Biochemist: The target is a TetR family transcriptional regulator from Mycolicibacterium: MSKPRVRNRYSSGPTRGEQRRERLLQALEDLLASRPFAAIEVGDIARAAGLSRSAFYFYFPSKAAAVGAMLGDVFGEISDVLDKWTELGDSVAARRREVYDSFERVVAIWRQHAPLMAAMFDAASTDAEVRAMFEGHIDSFVDGSAARIRHERAVGEAPDGPDPEALARVLVGMNVKALERDMRAITSGAPADADLPRVLAFVWGRVLYDA

The starting design is a 64-residue minibinder: SESERVLAEAYRYKRAYRAVFRRFKAESDPRRNREYLELFLELFEIYWRVLARLRAAFDREAAA

Predicted starting complex, target first:
């Protein structure tokens, strides 16, 4: 007698193809924890997943494309959080509260993926293709942040100040460095910084609302 | 203005690569799944290049 299958979200569990793809991505993530990206070959990923090189190439054109899928997933989730303010209309109180809610969620997403993100920082330092993808996602956050600063100035909530793009680059750089430090501490066994979300939100709240 | 036009272009590519990534995640046929991934990576690279153009447009307008 078999149990009924419980499906993720809408139906029963993942298909066989989805399981193999996930095994390949998990294998790559595990290898990144112990080896530089440049030293990892497609054959290593396939063997660690219990699959062939042909099976890898069936799902991914390259190991860099597999990294692109992982980064797309994590940074897509973060982008969804950071874009929530566009849905809050004219309520300044709601937008101000959203800054704190957003940093709670963003920090949580980074922490959920801490070993992967630490490996991606290391890979980006030595691999131009991974660096381009990683920096592309960071630049998308700069663009979104600059848009928010422009909006809050245009509606009279933020004060005039430095060029929004230049300001956003500094603030996002601050976020990324603080998150990198937090993830490395966690992956080395240190306790998480309980204040990190509130401190980030405090700085951003001052830039956006100067309250 | 130039920066407004480039910003609108950036938004179109952003919407496109995010929609394609959602299709990639949902697609169970391996061949179509890989095609969506490749398209996502291509659209994301275009978006990133448009952002570079946007930055240049802002710099030109600031200098005016």
């Amino acid at each position: 007698m078999s149990k009924p299958r419980v499906r993720n979200r809408y139906s029963s569990g993942p298909t066989r193809g989805e399981q193999r793809r996930e095994r390949l991505l998990q294998a790559l993530e595990d290898l990144l924890a112990s080896r530089p990206f440049a030293a990892i070959e497609v054959g290593d990923i396939a063997r660690a997943a219990g699959l062939s090189r042909s099976a890898f190439y069936f799902y991914f054109p390259s190991k860099a494309a597999a990294v692109g899928a992982m980064l797309g997933d994590v940074f897509g989730e973060i982008s969804d959080v950071l874009d929530k303010w566009t849905e809050l209309g004219d309520s300044v109180a709601a937008r101000r509260r959203e800054v704190y809610d957003s940093f709670e969620r963003v920090v949580a997403i980074w922490r959920q993926h801490a070993p992967l993100m630490a490996a991606m920082f290391d890979a980006a330092s030595t691999d131009a293709e991974v660096r381009a993808m990683f920096e592309g996602h960071i630049d998308s956050f700069v663009d979104g942040s600059a848009a928010r600063i422009r909006h809050e100035r245009a509606v009279g909530e933020a004060p005039d100040g430095p060029d929004p793009e230049a300001l956003a680059r500094v603030l996002v750089g601050m976020n990324v460095k603080a998150l990198e430090r937090d993830m490395r501490a966690i992956t080395s066994g240190a306790p998480a910084d309980a204040d990190l979300p509130r401190v980030l939100a405090f700085v951003w709240g001052r830039v956006l609302y100067d309250a | 203005s130039e920066s407004e036009r480039v910003l609108a272009e950036a938004y179109r590519y952003k919407r496109a690569y995010r929609a394609v990534f959602r299709r990639f995640k949902a697609e169970s046929d391996p061949r179509r799944n890989r095609e969506y991934l490749e398209l996502f990576l291509e659209l994301f690279e275009i978006y990133w290049r448009v952002l570079a153009r946007l930055r240049a447009a802002f710099d030109r307008e600031a200098a005016a």

Where does it sit?

Structural biologist: Its two helices cover a mostly helical site, including the target's small A65, G68, A69, G72 and G136, an aromatic stretch from Y57 to F60, and the acidic D73, D80 and D83. All structures and binding effects here are computed rather than measured, and may be mistaken.

Biochemist: Take the best design so far as the reference, beginning with this one. What does the binder swap L54I do?

Structural biologist: L54, on helix 2, only grazes target D143. Predicted affinity falls sharply, and no reliable bound structure emerges. That marginal contact doesn't explain it, though isoleucine's branching near the backbone may suit the helix less well.

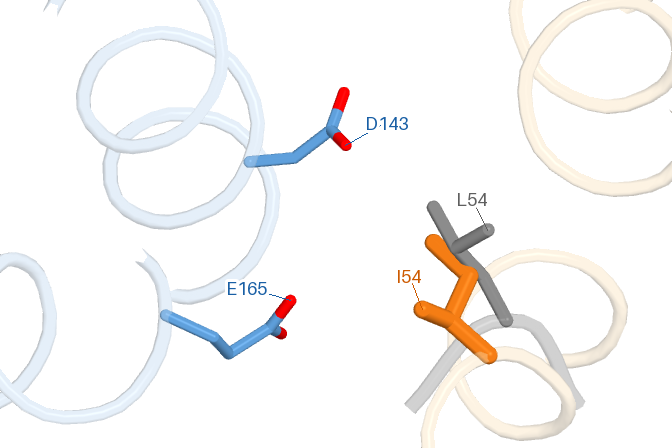
L54I overlaid on the reference pose, with the old side chain gray, the new one orange, and target D143 and E165 blue. Only one of the repeated predictions is pictured each time, with dashes for its possible hydrogen bonds; only those that persist from model to model count as bonds in the text.

Biochemist: And F58W, a turn further along the binder?

Structural biologist: The phenylalanine rests against target E165. With tryptophan, the design ranks about the same, so the reference stays. The new ring also meets E165, while binder L37 and W48 lose their packing against target A65 and D139, respectively.

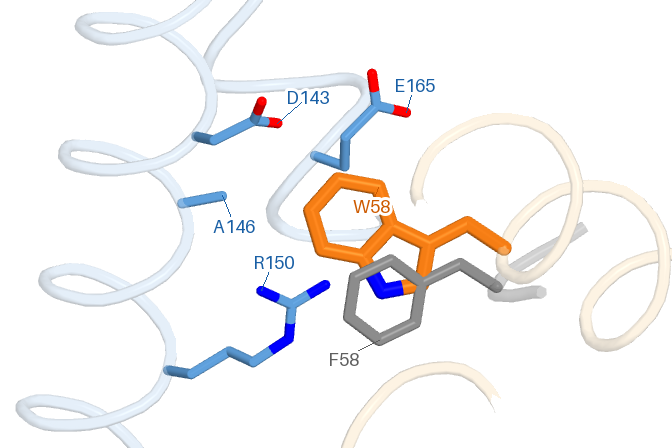
F58W with target D143, A146, R150 and E165.

Biochemist: What about R18Y on helix 1?

Structural biologist: R18 lies against target S79 and forms salt bridges with D80 and D83. The swap is predicted to impair binding severely. The variant cannot be placed reliably, probably because neutral tyrosine cannot complement those two negative charges.

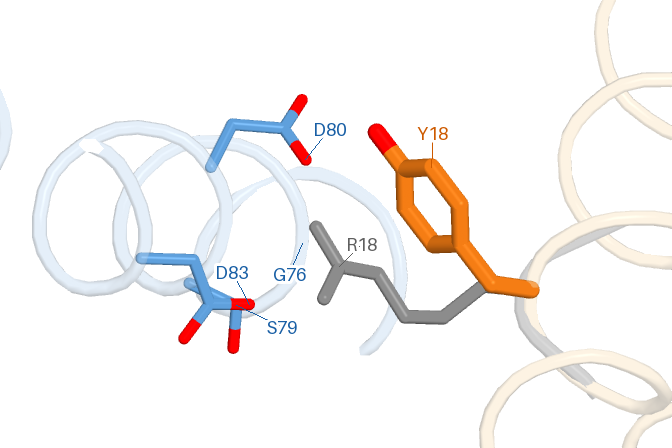
R18Y overlaid on the reference pose, with target G76, S79, D80 and D83.

Biochemist: How does R34L fare?

Structural biologist: R34, early in helix 2, hydrogen-bonds to the backbone of target Y57 and leans on Y59 and P61. Predicted affinity decreases greatly, leaving the binding geometry uncertain. A leucine side chain cannot donate that hydrogen bond, which may be why.

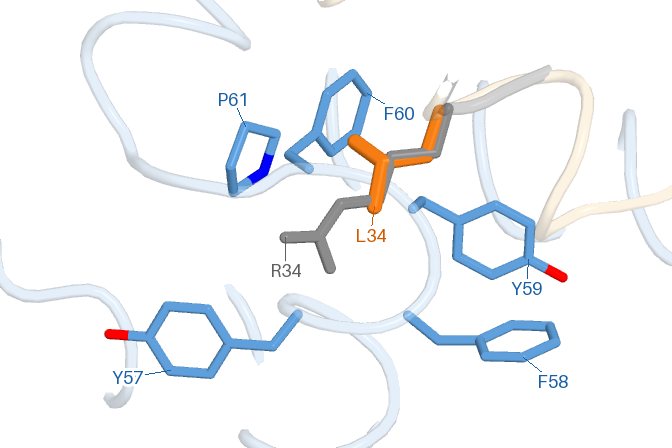
R34L overlaid on the reference pose, with target Y57 through P61.

Biochemist: And K25L?

Structural biologist: K25, on helix 1, makes a salt bridge with target D73. The leucine variant ranks worse. Its contacts are uncertain, but losing the charge pair is a plausible cause.

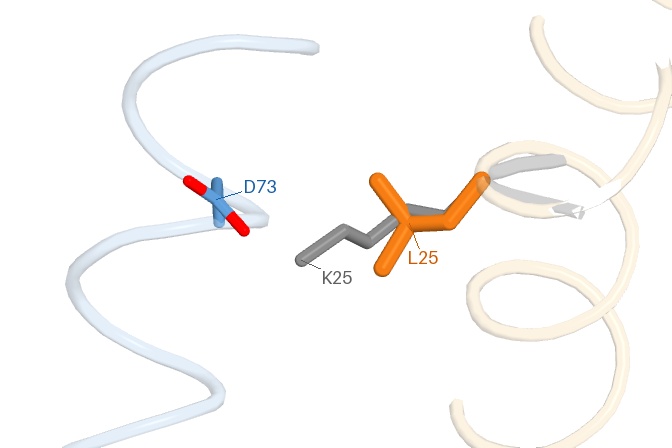
K25L overlaid on the reference pose, with target D73.

Biochemist: Back at binder position 34, what does R34Y do?

Structural biologist: It replaces the same arginine that reaches target Y57, Y59 and P61. Predicted affinity falls steeply, with no dependable pose. Since neither leucine nor tyrosine substitutes, the site seems to favor arginine's flexible reach and hydrogen-bonding tip over bulk alone.

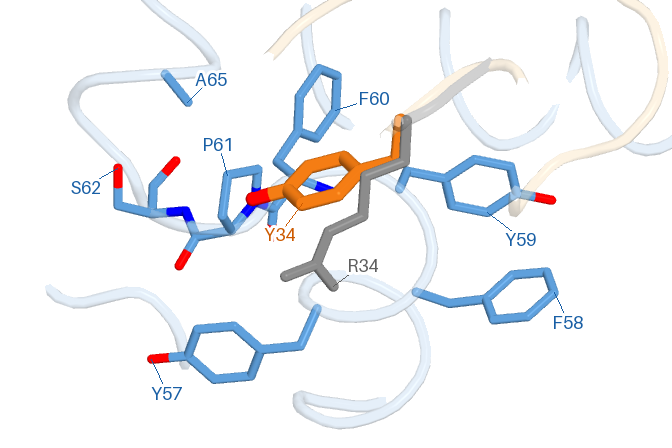
R34Y overlaid on the reference pose, with target Y57 through S62 and A65.

Biochemist: What happens with F44V?

Structural biologist: F44, midway along helix 2, covers target G136 and H137. This step ranks far worse and yields no trustworthy complex. Glycine leaves the target's backbone exposed for a ring to lie on, and valine is probably too short to reach it.

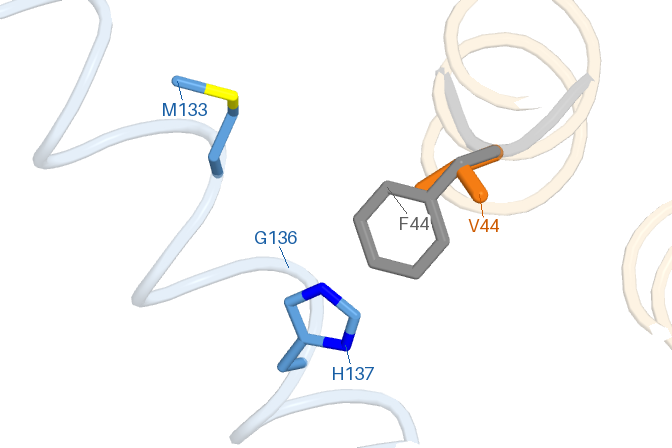
F44V overlaid on the reference pose, with target M133, G136 and H137.

Biochemist: And F24Y?

Structural biologist: F24, on helix 1, sits against target R21 and A69. Predicted affinity rises sharply, and this variant becomes the reference. Tyrosine keeps both partners, while binder L37 loses contact with target A65. The hydroxyl may suit the polar surroundings of target R21, but the contacts don't account for so large a gain.

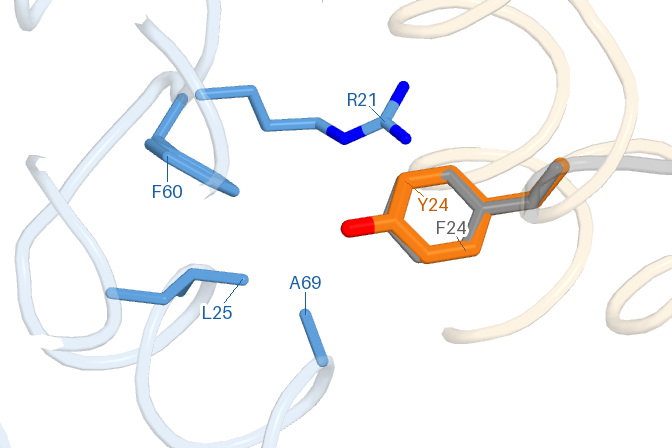
F24Y with target R21, L25, F60 and A69.

Biochemist: With Y24 in place, what does W48L do?

Structural biologist: W48, on helix 2, touches target A132, G136 and D139, and hydrogen-bonds to that aspartate. The swap is predicted to improve binding and is carried forward. Leucine touches only G136, so contacts alone don't explain the gain. Perhaps a smaller, helix-friendly side chain lets the two surfaces settle together more easily.

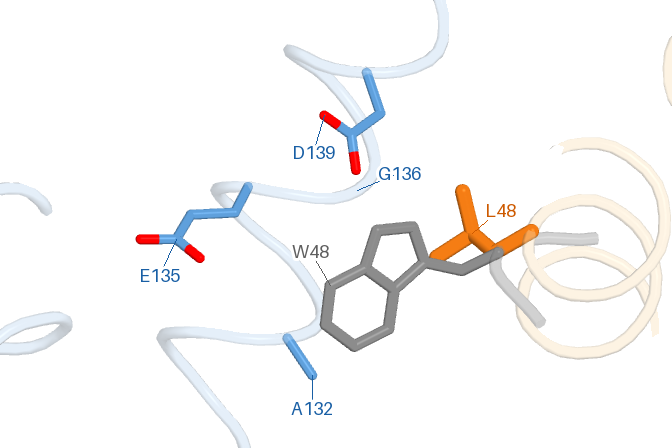
W48L with target A132, E135, G136 and D139.

Biochemist: How does F58W behave in this background?

Structural biologist: Binder F58 now lies against target R150. Predicted affinity is essentially unchanged, so phenylalanine stays. Tryptophan reaches both R150 and E165, but the added contact apparently brings little.

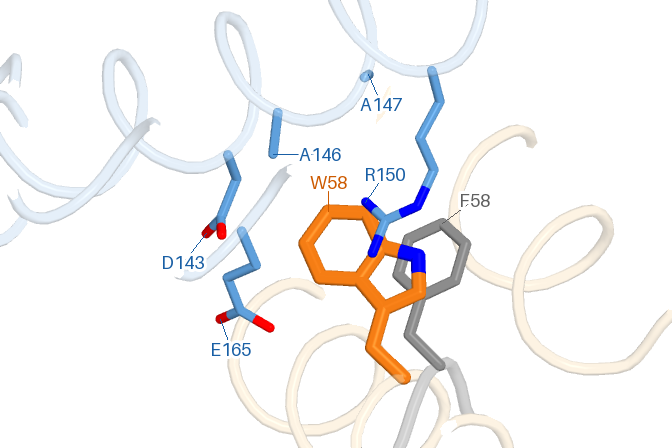
F58W with target D143, A146, A147, R150 and E165.

Biochemist: What about N33M?

Structural biologist: N33, near the start of helix 2, touches target R21 and hydrogen-bonds to it. Predicted affinity increases, and M33 joins the reference. Methionine nestles against target E18, R21 and Y59, while the backbones of binder Y24 and K25 gain hydrogen bonds to target R21. The longer, nonpolar chain likely adds packing while that arginine finds other partners.

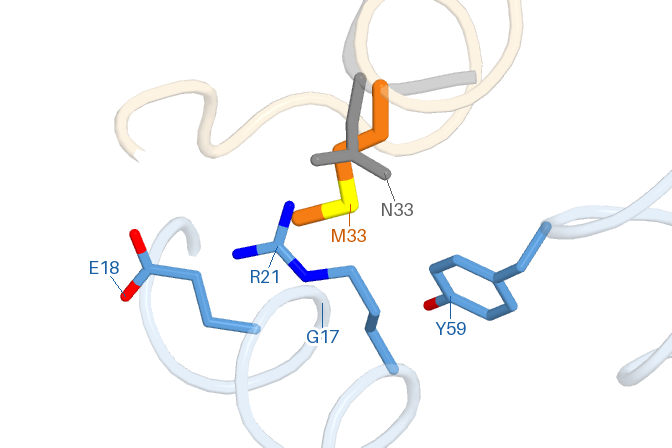
N33M with target G17, E18, R21 and Y59.

Biochemist: And F58W once the binder carries M33?

Structural biologist: The phenylalanine still contacts target R150. Again the design ranks about level, and the swap is not kept. Tryptophan spreads over target A146, A147 and R150, which suggests that covering more surface here adds little.

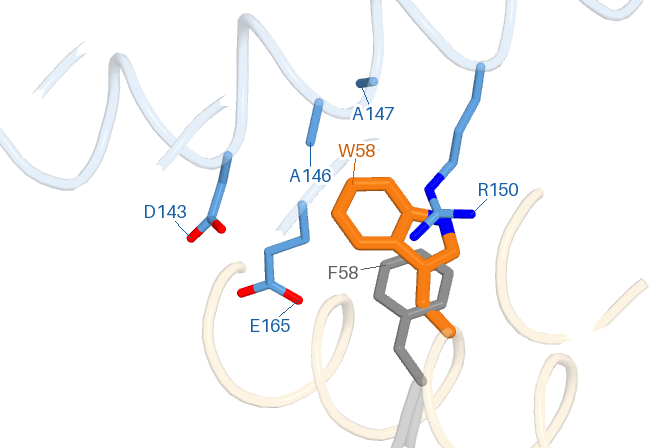
F58W in the M33 background, with target D143, A146, A147, R150 and E165.

Biochemist: What does L37Q do?

Structural biologist: L37, on helix 2, tucks against target F60 and A69. Glutamine is predicted to impair binding greatly, and no convincing placement results. Its amide would probably be buried among nonpolar groups, giving up water without finding hydrogen-bond partners.

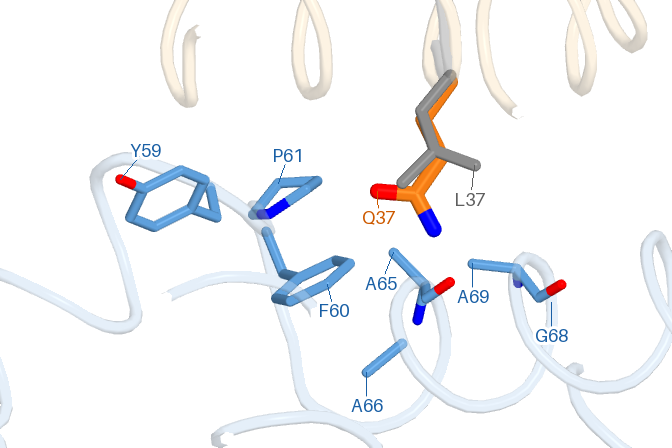
L37Q overlaid on the reference pose, with target residues including F60, P61, A65 and A69.

Biochemist: And R18K?

Structural biologist: The arginine contacts target S79 and pairs with D80 and D83. Predicted affinity holds steady, and the reference keeps R18. Lysine preserves both salt bridges and hydrogen-bonds to S79, though binder L51 loses contact with target D139. Set beside R18Y, this suggests that positive charge is what matters here.

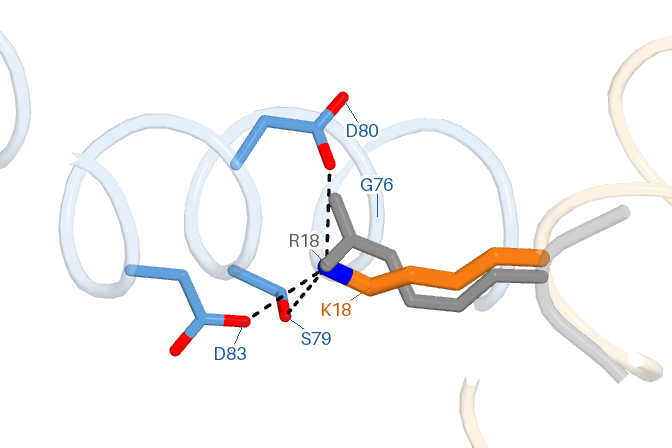
R18K with target G76, S79, D80 and D83.

Biochemist: How about L41Y?

Structural biologist: L41, on helix 2, fits against target A65 and G68. Predicted affinity decreases, so leucine stays. Tyrosine keeps those partners, reaches target M133 and hydrogen-bonds to the backbones of A65 and A69. However, binder E38 and F40 lose their contacts with target P61 and G72, respectively. The larger ring may prop the neighboring surfaces apart.

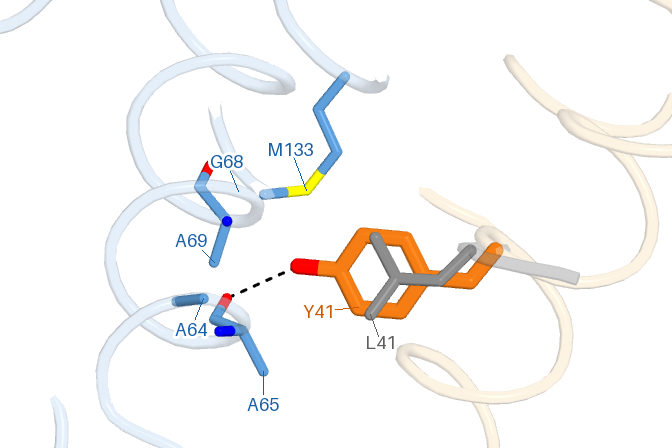
L41Y with target A64, A65, G68, A69 and M133.

Biochemist: Which design comes out best overall?

Structural biologist: The one carrying F24Y/W48L/N33M, which ranks far better than the start and has a confidently predicted interface: SESERVLAEAYRYKRAYRAVFRRYKAESDPRRMREYLELFLELFEIYLRVLARLRAAFDREAAA

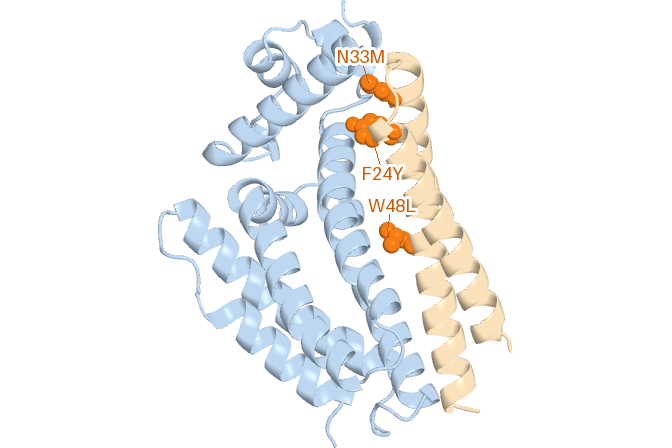
The whole final complex, with the target pale blue, the binder pale orange and the F24Y/W48L/N33M side chains as orange spheres.

Biochemist: So what does this target want from a binder?

Structural biologist: The predictions favor a nonpolar center fitted to the target's alanines and glycines, with binder L37, L41 and F44 alongside the unvaried F21 and F40. Around it, they favor arginine or lysine at binder position 18 for target D80 and D83, lysine at 25 for target D73, and arginine at 34 for the backbone of target Y57. Near target R21, the binder does better with tyrosine at 24 and methionine at 33, and over target G136 with leucine at 48.

They argue against removing those positive charges, making binder position 37 polar, shrinking 44 to valine, enlarging 41 to tyrosine or putting isoleucine at 54. Binder position 58 accepts phenylalanine or tryptophan about equally. Positions 41 and 48 suggest that a side chain's fit matters more here than how many neighbors it touches.